The antibody Fv described here covered two neighbouring surfaces of a Rieske domain-containing protein from Alphaproteobacteria. One was formed mainly by strands near the target's N terminus, and the other by its C-terminal stretch, which is mostly loop.

Target sequence: MSESWHKLIAQDEFPETGKLAAIVAGWYVLVAKTDDGFHAVNDRCTHQAALLSGGRIRRGAVMCPLHGARFEMATGRCIGGAYKDLRTFDLRVEDGQIEVCVPDEPPGMEEVPVES

Starting Fv: VH: EVQLLESGGGLVQPGGSLRLSCAASGFISDRSALSWVRQAPGKGLEWVSSINVRFGNTYYADSVKGRFTISRDNSKNTLYLQMNSLRAEDTAVYYCARTPVVIIRGINETDVWGQGTTVTVSS VL: QAVLTQPASLSASPGASASLTCTLRSGFFVGNYIIYWYQQKPGSPPQYLLRYTSESDKQQGSGVPSRFSGSKDASANAGILLISGLQSEDEADYYCMIQHRNAMVFGGGTKLTVL

Predicted structure:
Amino acid sequence: MSESWHKLIAQDEFPETGKLAAIVAGWYVLVAKTDDGFHAVNDRCTHQAALLSGGRIRRGAVMCPLHGARFEMATGRCIGGAYKDLRTFDLRVEDGQIEVCVPDEPPGMEEVPVES
Amino acid sequence: EVQLLESGGGLVQPGGSLRLSCAASGFISDRSALSWVRQAPGKGLEWVSSINVRFGNTYYADSVKGRFTISRDNSKNTLYLQMNSLRAEDTAVYYCARTPVVIIRGINETDVWGQGTTVTVSS
Amino acid sequence: QAVLTQPASLSASPGASASLTCTLRSGFFVGNYIIYWYQQKPGSPPQYLLRYTSESDKQQGSGVPSRFSGSKDASANAGILLISGLQSEDEADYYCMIQHRNAMVFGGGTKLTVL
Repeated sequence: MSESWHKLIAQDEFPETGKLAAIVAGWYVLVAKTDDGFHAVNDRCTHQAALLSGGRIRRGAVMCPLHGARFEMATGRCIGGAYKDLRTFDLRVEDGQIEVCVPDEPPGMEEVPVES
Repeated sequence: EVQLLESGGGLVQPGGSLRLSCAASGFISDRSALSWVRQAPGKGLEWVSSINVRFGNTYYADSVKGRFTISRDNSKNTLYLQMNSLRAEDTAVYYCARTPVVIIRGINETDVWGQGTTVTVSS
Repeated sequence: QAVLTQPASLSASPGASASLTCTLRSGFFVGNYIIYWYQQKPGSPPQYLLRYTSESDKQQGSGVPSRFSGSKDASANAGILLISGLQSEDEADYYCMIQHRNAMVFGGGTKLTVL
């Protein structure tokens, strides 16, 4: 599988809100800072494709703002199991820079959110 | 804020070589790609090649693979296009462009283009 | 088959509006792409106008009048550039672009004539 790293933001510039939404080479990425580090997931709720970045992050989980589905940032796991898990992306901090790895192939329709 | 200026165009015979340069003034974000885009006389825009600023990955249009090489001199903030085995169909104005590859919500980075340099491949 | 299709020409009167379309080929979905738009006048380089992802995620280029705006028509699988209050200076070629597999993919361009 061909994937590439991309520079996101300097660690010390990460938003104080604890989350950051980006489009990385066509991929919708939500990054959150939790107690155990930075985590990157596809910014798309698996229930009805809403952007997750508008949701609150509590206890390491993001809550979809549309219907309240909750997902662990570290694993993408849907809490309670009602919906499919989120796609996750590898993330690293190199020389004080937060970097994320996304496929070279573009996302499919199932990986792109729909804004309401 | 960022300005791009191409140079190195000229008249060259088929089979010849030419190196284009693109000097950047101002900071080029690591979230960007630098690209060469060409336009043949009376035709539309055609992507030629790109390089990822942070990691240096290079990409080429099929029509130029094996003949053209994109590179960057970070110390001089300059992008290059080495063009070998030139053909008549390579005749075009060549533009340098910077486009964001990573778009962070709330951070406004723009697409920037240079003025172009003309390459003519003719006997 | 071209990835992006634009009509070759379009005419409209001063003061009217022009709606320029950029249609994605079957197998591409406009919702998956940021649509970039450029204006080019004869003898000049292309000028960045704007990009459009959604109403909450769009950018106007520096100095580009607000009468230029972007949108998407999902049912037509197309990006749209709307130019309202047309002026004679808007007569130009207009290109759309998407980034796909680390490449810039351009439409064929639309020549807008203001009569």

Residues are numbered sequentially along each chain, not by an antibody scheme. Binder residues are marked VH or VL, and all others belong to the target.

In the starting design, CDR-H3 lay along a target strand, with VH Val101, VH Ile103 and VH Arg105 making backbone-to-backbone hydrogen bonds to Ala25, Ile23 and Ala21, respectively. The other VH loops covered Trp5 to Leu8 and Glu99, while VL met Ile23 and residues from Glu105 to Glu115.

Each candidate carried one mutation and was compared with the parent, the best design up to that point. All structures and outcomes here were computed, and none was measured in an experiment.

## Candidate 1: VH I104M

VH Ile104, in CDR-H3, rested against Ile9 and Leu20. When it was replaced with methionine, predicted binding was weaker, and the starting design remained the parent.

The methionine kept Leu20 but traded Ile9 for Ala22. Next door, VH Arg105 lost both its packing and its backbone hydrogen bond with Ala21, although VL Arg101 gained packing against Glu105. Methionine is hydrophobic like isoleucine, but longer and unbranched, and that shape may have disturbed the pairing of loop and strand.

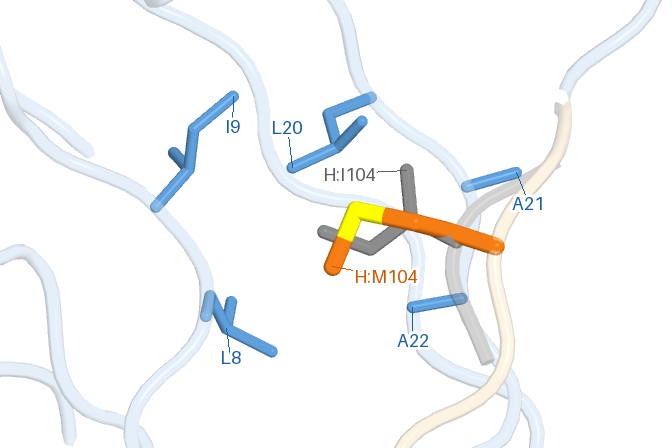
VH I104M beside target Ile9, Leu20, Ala21 and Ala22, with the old side chain in gray, the new one in orange and target residues in blue. Each close-up shows one of several predicted models, with close polar atoms joined by dashes; the text goes by what most predictions agree on, which may be fewer bonds.

## Candidate 2: VL T53A

This mutation put alanine in place of VL Thr53, a CDR-L2 residue that only grazed Ile23 and Tyr28. Computed binding went up, and the candidate became the parent.

Alanine touched those two residues just as lightly. The gains appeared elsewhere: VL Asp57 now lay against Ile23, and VH Val102 against Leu8. Trimming the side chain probably let the surrounding residues settle closer to the target.

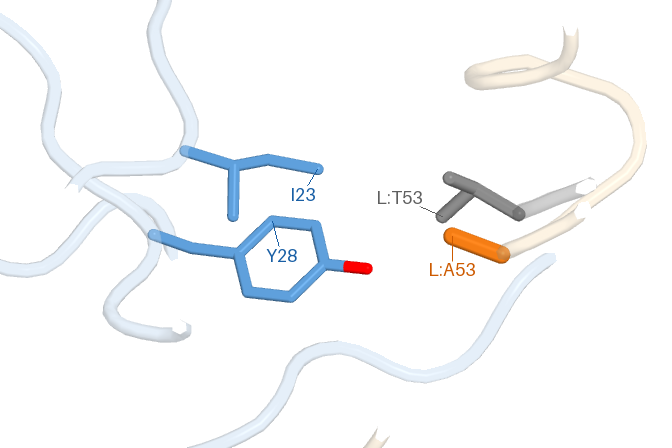
VL T53A with target Ile23 and Tyr28.

## Candidate 3: VL G31R

VL Gly31 in CDR-L1, which had only a marginal contact with Val112, was changed to arginine. Predicted binding was stronger, so the mutation was carried forward with VL T53A.

The arginine packed against Met109 and Val112 and hydrogen-bonded to the backbone of Val112 and Pro113. It also brought its positive charge near that of Arg44, apparently at a tolerable cost. A likely explanation is that a side chain here reached hydrophobic surface that glycine had left uncovered. Replacing glycine may also have steadied the loop.

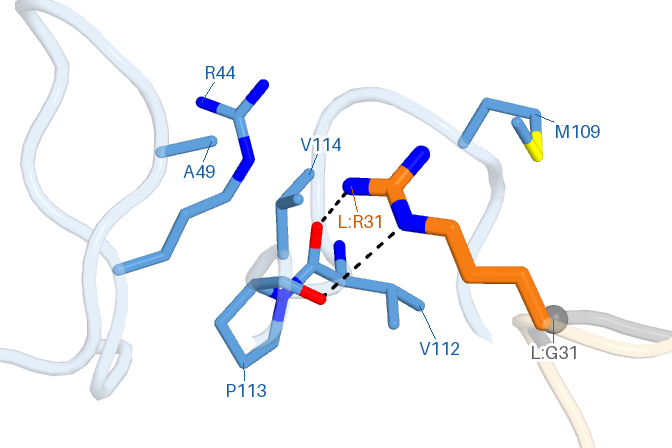
VL G31R among target Arg44, Met109, Val112 and Pro113.

## Candidate 4: VH I104W

In the current parent, VH Ile104 sat against Leu8 and Leu20, and this candidate replaced it with tryptophan. Computed binding went down sharply, and the mutation was dropped.

Tryptophan touched Leu8, Ile9 and Leu20 and hydrogen-bonded to the Leu8 backbone, while VH Arg105 gained contact with Leu51. However, VH Arg31 lost its own hydrogen bond to the Leu8 backbone. These contacts alone do not explain so large a fall. Taken with the methionine result, it suggests that the site suited isoleucine's compact, branched shape and accommodated longer or bulkier side chains poorly.

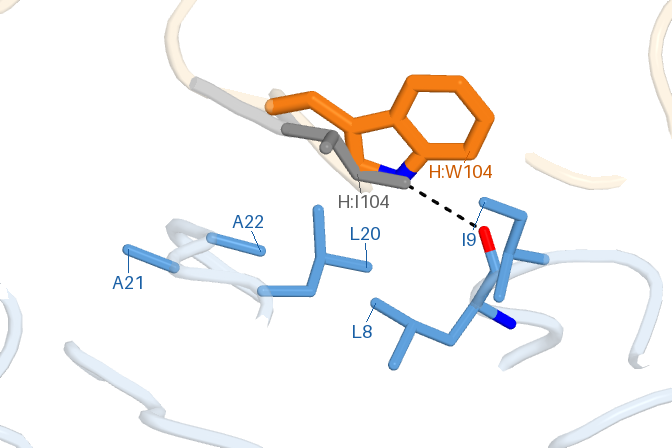
VH I104W with target Leu8, Ile9 and Leu20.

## Candidate 5: VH R54G

VH Arg54 in CDR-H2 lay against Lys7 and formed a salt bridge with Glu99. Mutation to glycine removed its side chain entirely. Predicted binding was stronger, and this candidate, which retained both VL mutations, became the parent.

The salt bridge was gone, but the glycine backbone hydrogen-bonded to Lys7, and VH Phe55 gained packing against the same lysine. VH Arg31 no longer pressed on Lys7 or held a like charge close to it. The lysine had been flanked by two binder arginines, and relieving that crowding of positive charge plausibly outweighed the lost salt bridge.

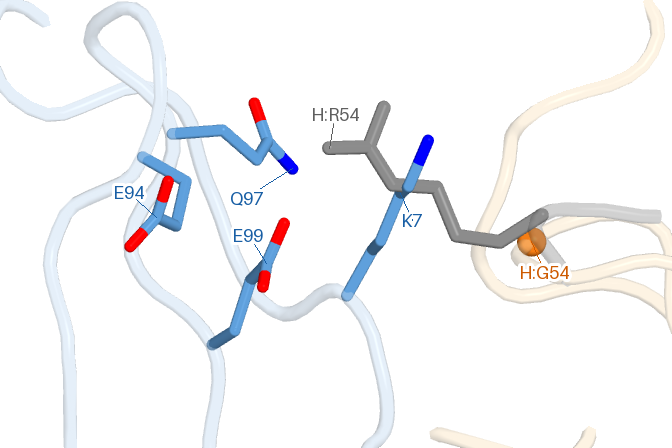
VH R54G near target Lys7 and Glu99.

## Candidate 6: VL E55R

VL Glu55 in CDR-L2 just brushed Glu115, and arginine reversed its charge. Computed binding stayed about the same, so the parent was kept.

The arginine formed a salt bridge with Glu115, packed against it and added a hydrogen bond from its own backbone. These attractive-looking contacts brought no clear benefit, perhaps because charged groups on a protein surface give up favorable interactions with water when they pair.

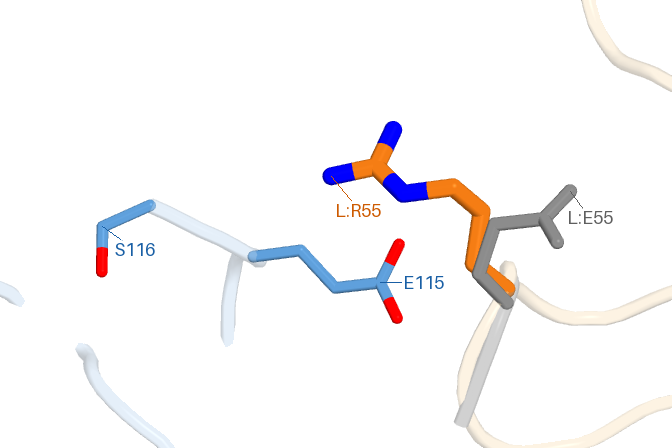
VL E55R beside target Glu115 and Ser116.

## Candidate 7: VL H100D

Aspartate replaced VL His100, a CDR-L3 residue that leaned on Pro106. There was little change in predicted binding, and the mutation was not retained.

The shorter side chain scarcely reached Pro106, but neighbouring VL Arg101 now packed against the proline. One contact may have made up for the other.

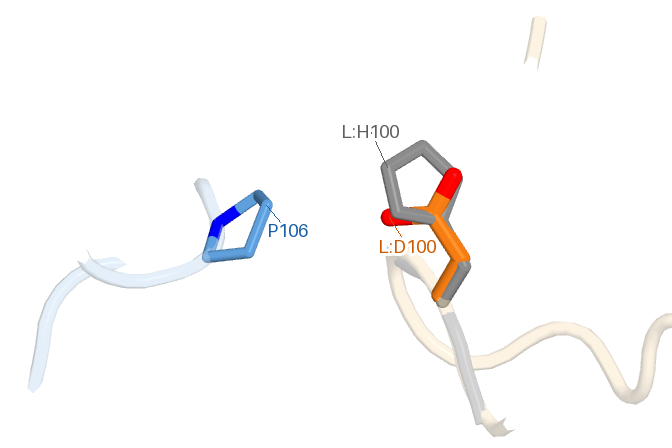
VL H100D with target Pro106.

## Candidate 8: VL E55D

VL Glu55, still in faint contact with Glu115, was shortened to aspartate with its negative charge preserved. Computed binding held roughly level, and the parent stayed in place.

Aspartate had the same marginal contact with Glu115. With no interaction gained or lost, the length of this acidic side chain seemed to matter little.

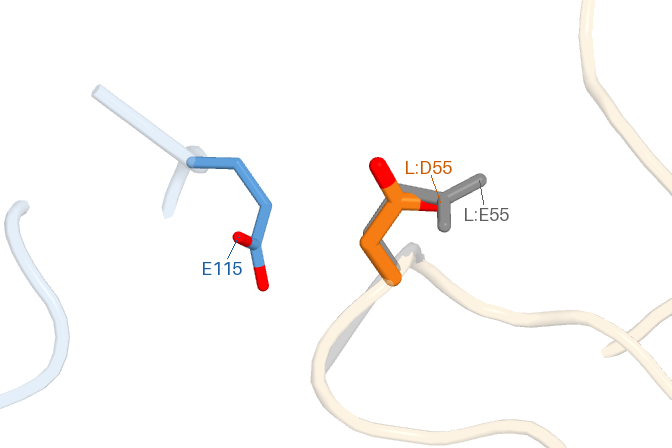
VL E55D next to target Glu115.

## Candidate 9: VH V102A

VH Val102 in CDR-H3 touched His6 and Val24 before it was cut back to alanine. Predicted binding was similar to that of the parent, which was retained.

Alanine kept Val24 and lost His6, while VH Arg31 gained packing against Leu8. A small hydrophobic side chain appeared sufficient here, possibly because the flanking residues held the loop to the target through their backbones.

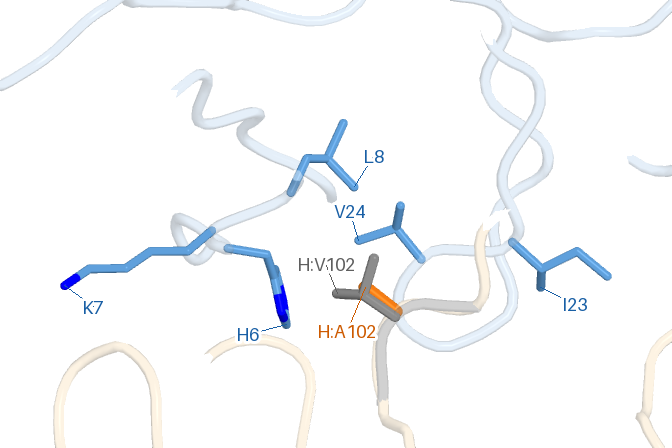
VH V102A among target His6, Leu8 and Val24.

## Candidate 10: VL F29W

VL Phe29 in CDR-L1 rested on Met109 and was enlarged to tryptophan. This left computed binding essentially unchanged, and phenylalanine was kept.

Tryptophan also lay on Met109 and found no further partner. Aromatic rings generally pack well against methionine, and the smaller ring probably already covered the useful surface.

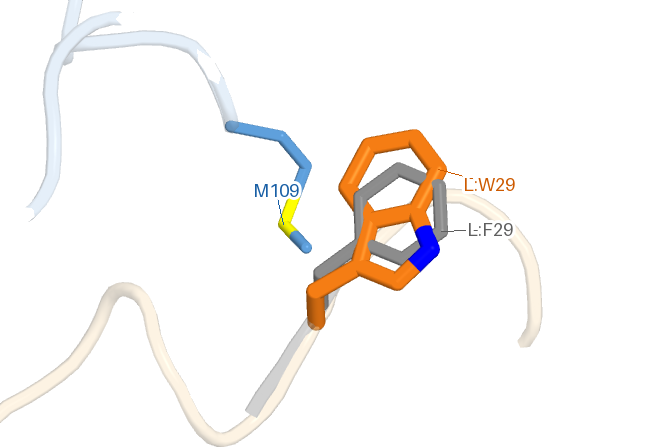
VL F29W with target Met109.

## Candidate 11: VL E55F

Here VL Glu55, at the fringe of Glu115, became an uncharged, aromatic phenylalanine. Predicted binding was neither clearly stronger nor clearly weaker, and the mutation was set aside.

The new residue packed against Glu115 and hydrogen-bonded to it through its own backbone. Acidic, basic and aromatic side chains had now fared alike, which suggests that this position contributed little even when it made contact.

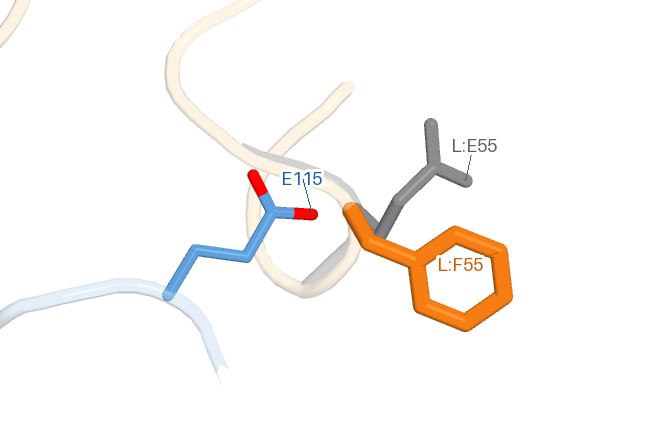
VL E55F beside target Glu115.

## Candidate 12: VL R31V

In this parent, VL Arg31 lay against Met109, Val112 and Val114, hydrogen-bonded to the backbone of Met109 and Val112, and sat near Arg44. With valine in its place, computed binding was about the same, and arginine stayed in the parent.

Valine kept only the packing against Met109, and VL Asn32 shifted from Val112 to Met109. The hydrogen bonds disappeared, but so did the like charge beside Arg44, and these effects may have cancelled. Alternatively, the earlier gain over glycine may have come mostly from what both side chains offered: contact with Met109 and a less flexible backbone.

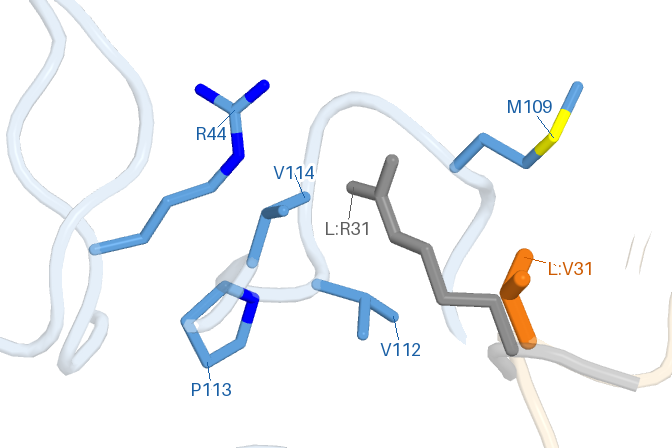
VL R31V with target Arg44, Met109, Val112 and Val114.

## Candidate 13: VH N52D

VH Asn52 in CDR-H2 made a glancing contact with His6 and was exchanged for aspartate, which has a similar shape but a negative charge. Predicted binding hardly moved, leaving the parent as it was.

Aspartate had no consistent contact with the target. The asparagine had probably contributed too little for its loss to register.

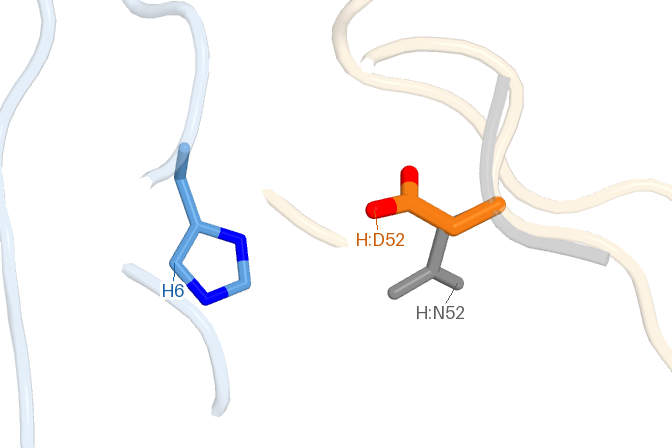
VH N52D shown with target His6.

## Candidate 14: VH F55I

Isoleucine replaced VH Phe55, the CDR-H2 residue that spanned Trp5, His6, Lys7 and Glu99. Computed binding remained comparable, and the mutation was not carried forward.

Isoleucine kept all of those partners except Glu99. In the other chain, VL Tyr33 gained packing against Pro106 and VL Arg101 against Glu105. Hydrophobic bulk seemed enough without an aromatic ring, although the VL contacts could have masked a small loss.

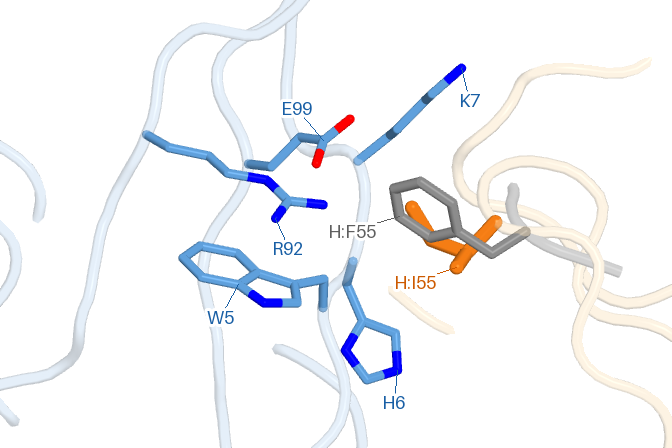
VH F55I among target Trp5, His6, Lys7 and Glu99.

## Candidate 15: VL R101H

VL Arg101 in CDR-L3, which formed a salt bridge with Glu105, was mutated to histidine. Predicted binding showed no clear change, and the parent was kept.

Histidine gave up the salt bridge and instead packed against Glu105 and Pro106. Either that packing compensated, or the charge pair had been worth little.

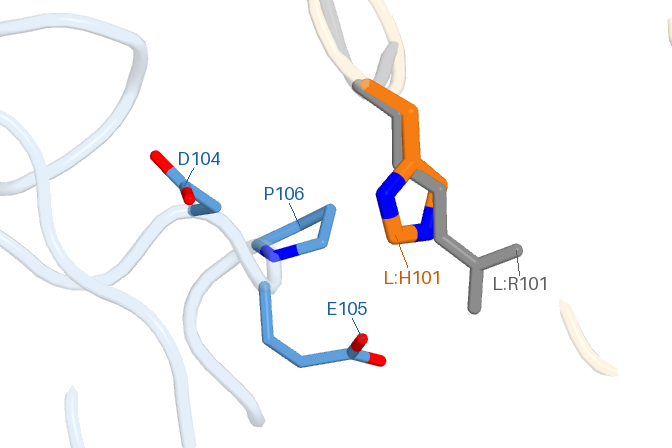
VL R101H beside target Glu105 and Pro106.

## The resulting design

The best design overall was candidate 5, which combined VL T53A, VL G31R and VH R54G. Its predicted binding was far stronger than that of the starting Fv, and its interface was modelled with confidence.

Final Fv: VH: EVQLLESGGGLVQPGGSLRLSCAASGFISDRSALSWVRQAPGKGLEWVSSINVGFGNTYYADSVKGRFTISRDNSKNTLYLQMNSLRAEDTAVYYCARTPVVIIRGINETDVWGQGTTVTVSS VL: QAVLTQPASLSASPGASASLTCTLRSGFFVRNYIIYWYQQKPGSPPQYLLRYASESDKQQGSGVPSRFSGSKDASANAGILLISGLQSEDEADYYCMIQHRNAMVFGGGTKLTVL

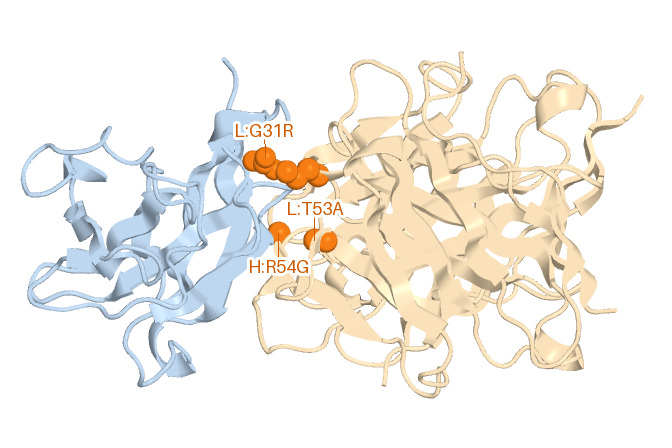
The whole final complex, with the target in pale blue, the binder in pale orange and the side chains that differ from the start as orange spheres.

## What this target wants from a binder

The predictions favored a CDR-H3 paired backbone to backbone with Ala21, Ile23 and Ala25, with a compact, branched isoleucine at VH 104 against Leu8, Ile9 and Leu20. Near Lys7, they favored glycine over arginine at VH 54, beside a hydrophobic residue at VH 55, where phenylalanine and isoleucine both served. In the final model, VH Asp30 also supplied a salt bridge to that lysine.

On the VL side, the predictions favored a small alanine at VL 53 near Ile23 and a side chain at VL 31 that reached Met109, whether arginine or valine. Either aromatic residue tried at VL 29 covered the same methionine. The substitutions tried at VH 52, VH 102, VL 55, VL 100 and VL 101 were tolerated without benefit.

The choices to avoid, by these predictions, were methionine and especially tryptophan at VH 104, crowded positive charge around Lys7, and glycine at VL 31. Salt bridges were a poor guide on their own: adding one to Glu115 or removing one from Glu105 left computed binding level, and it went up with the mutation that removed the bridge to Glu99.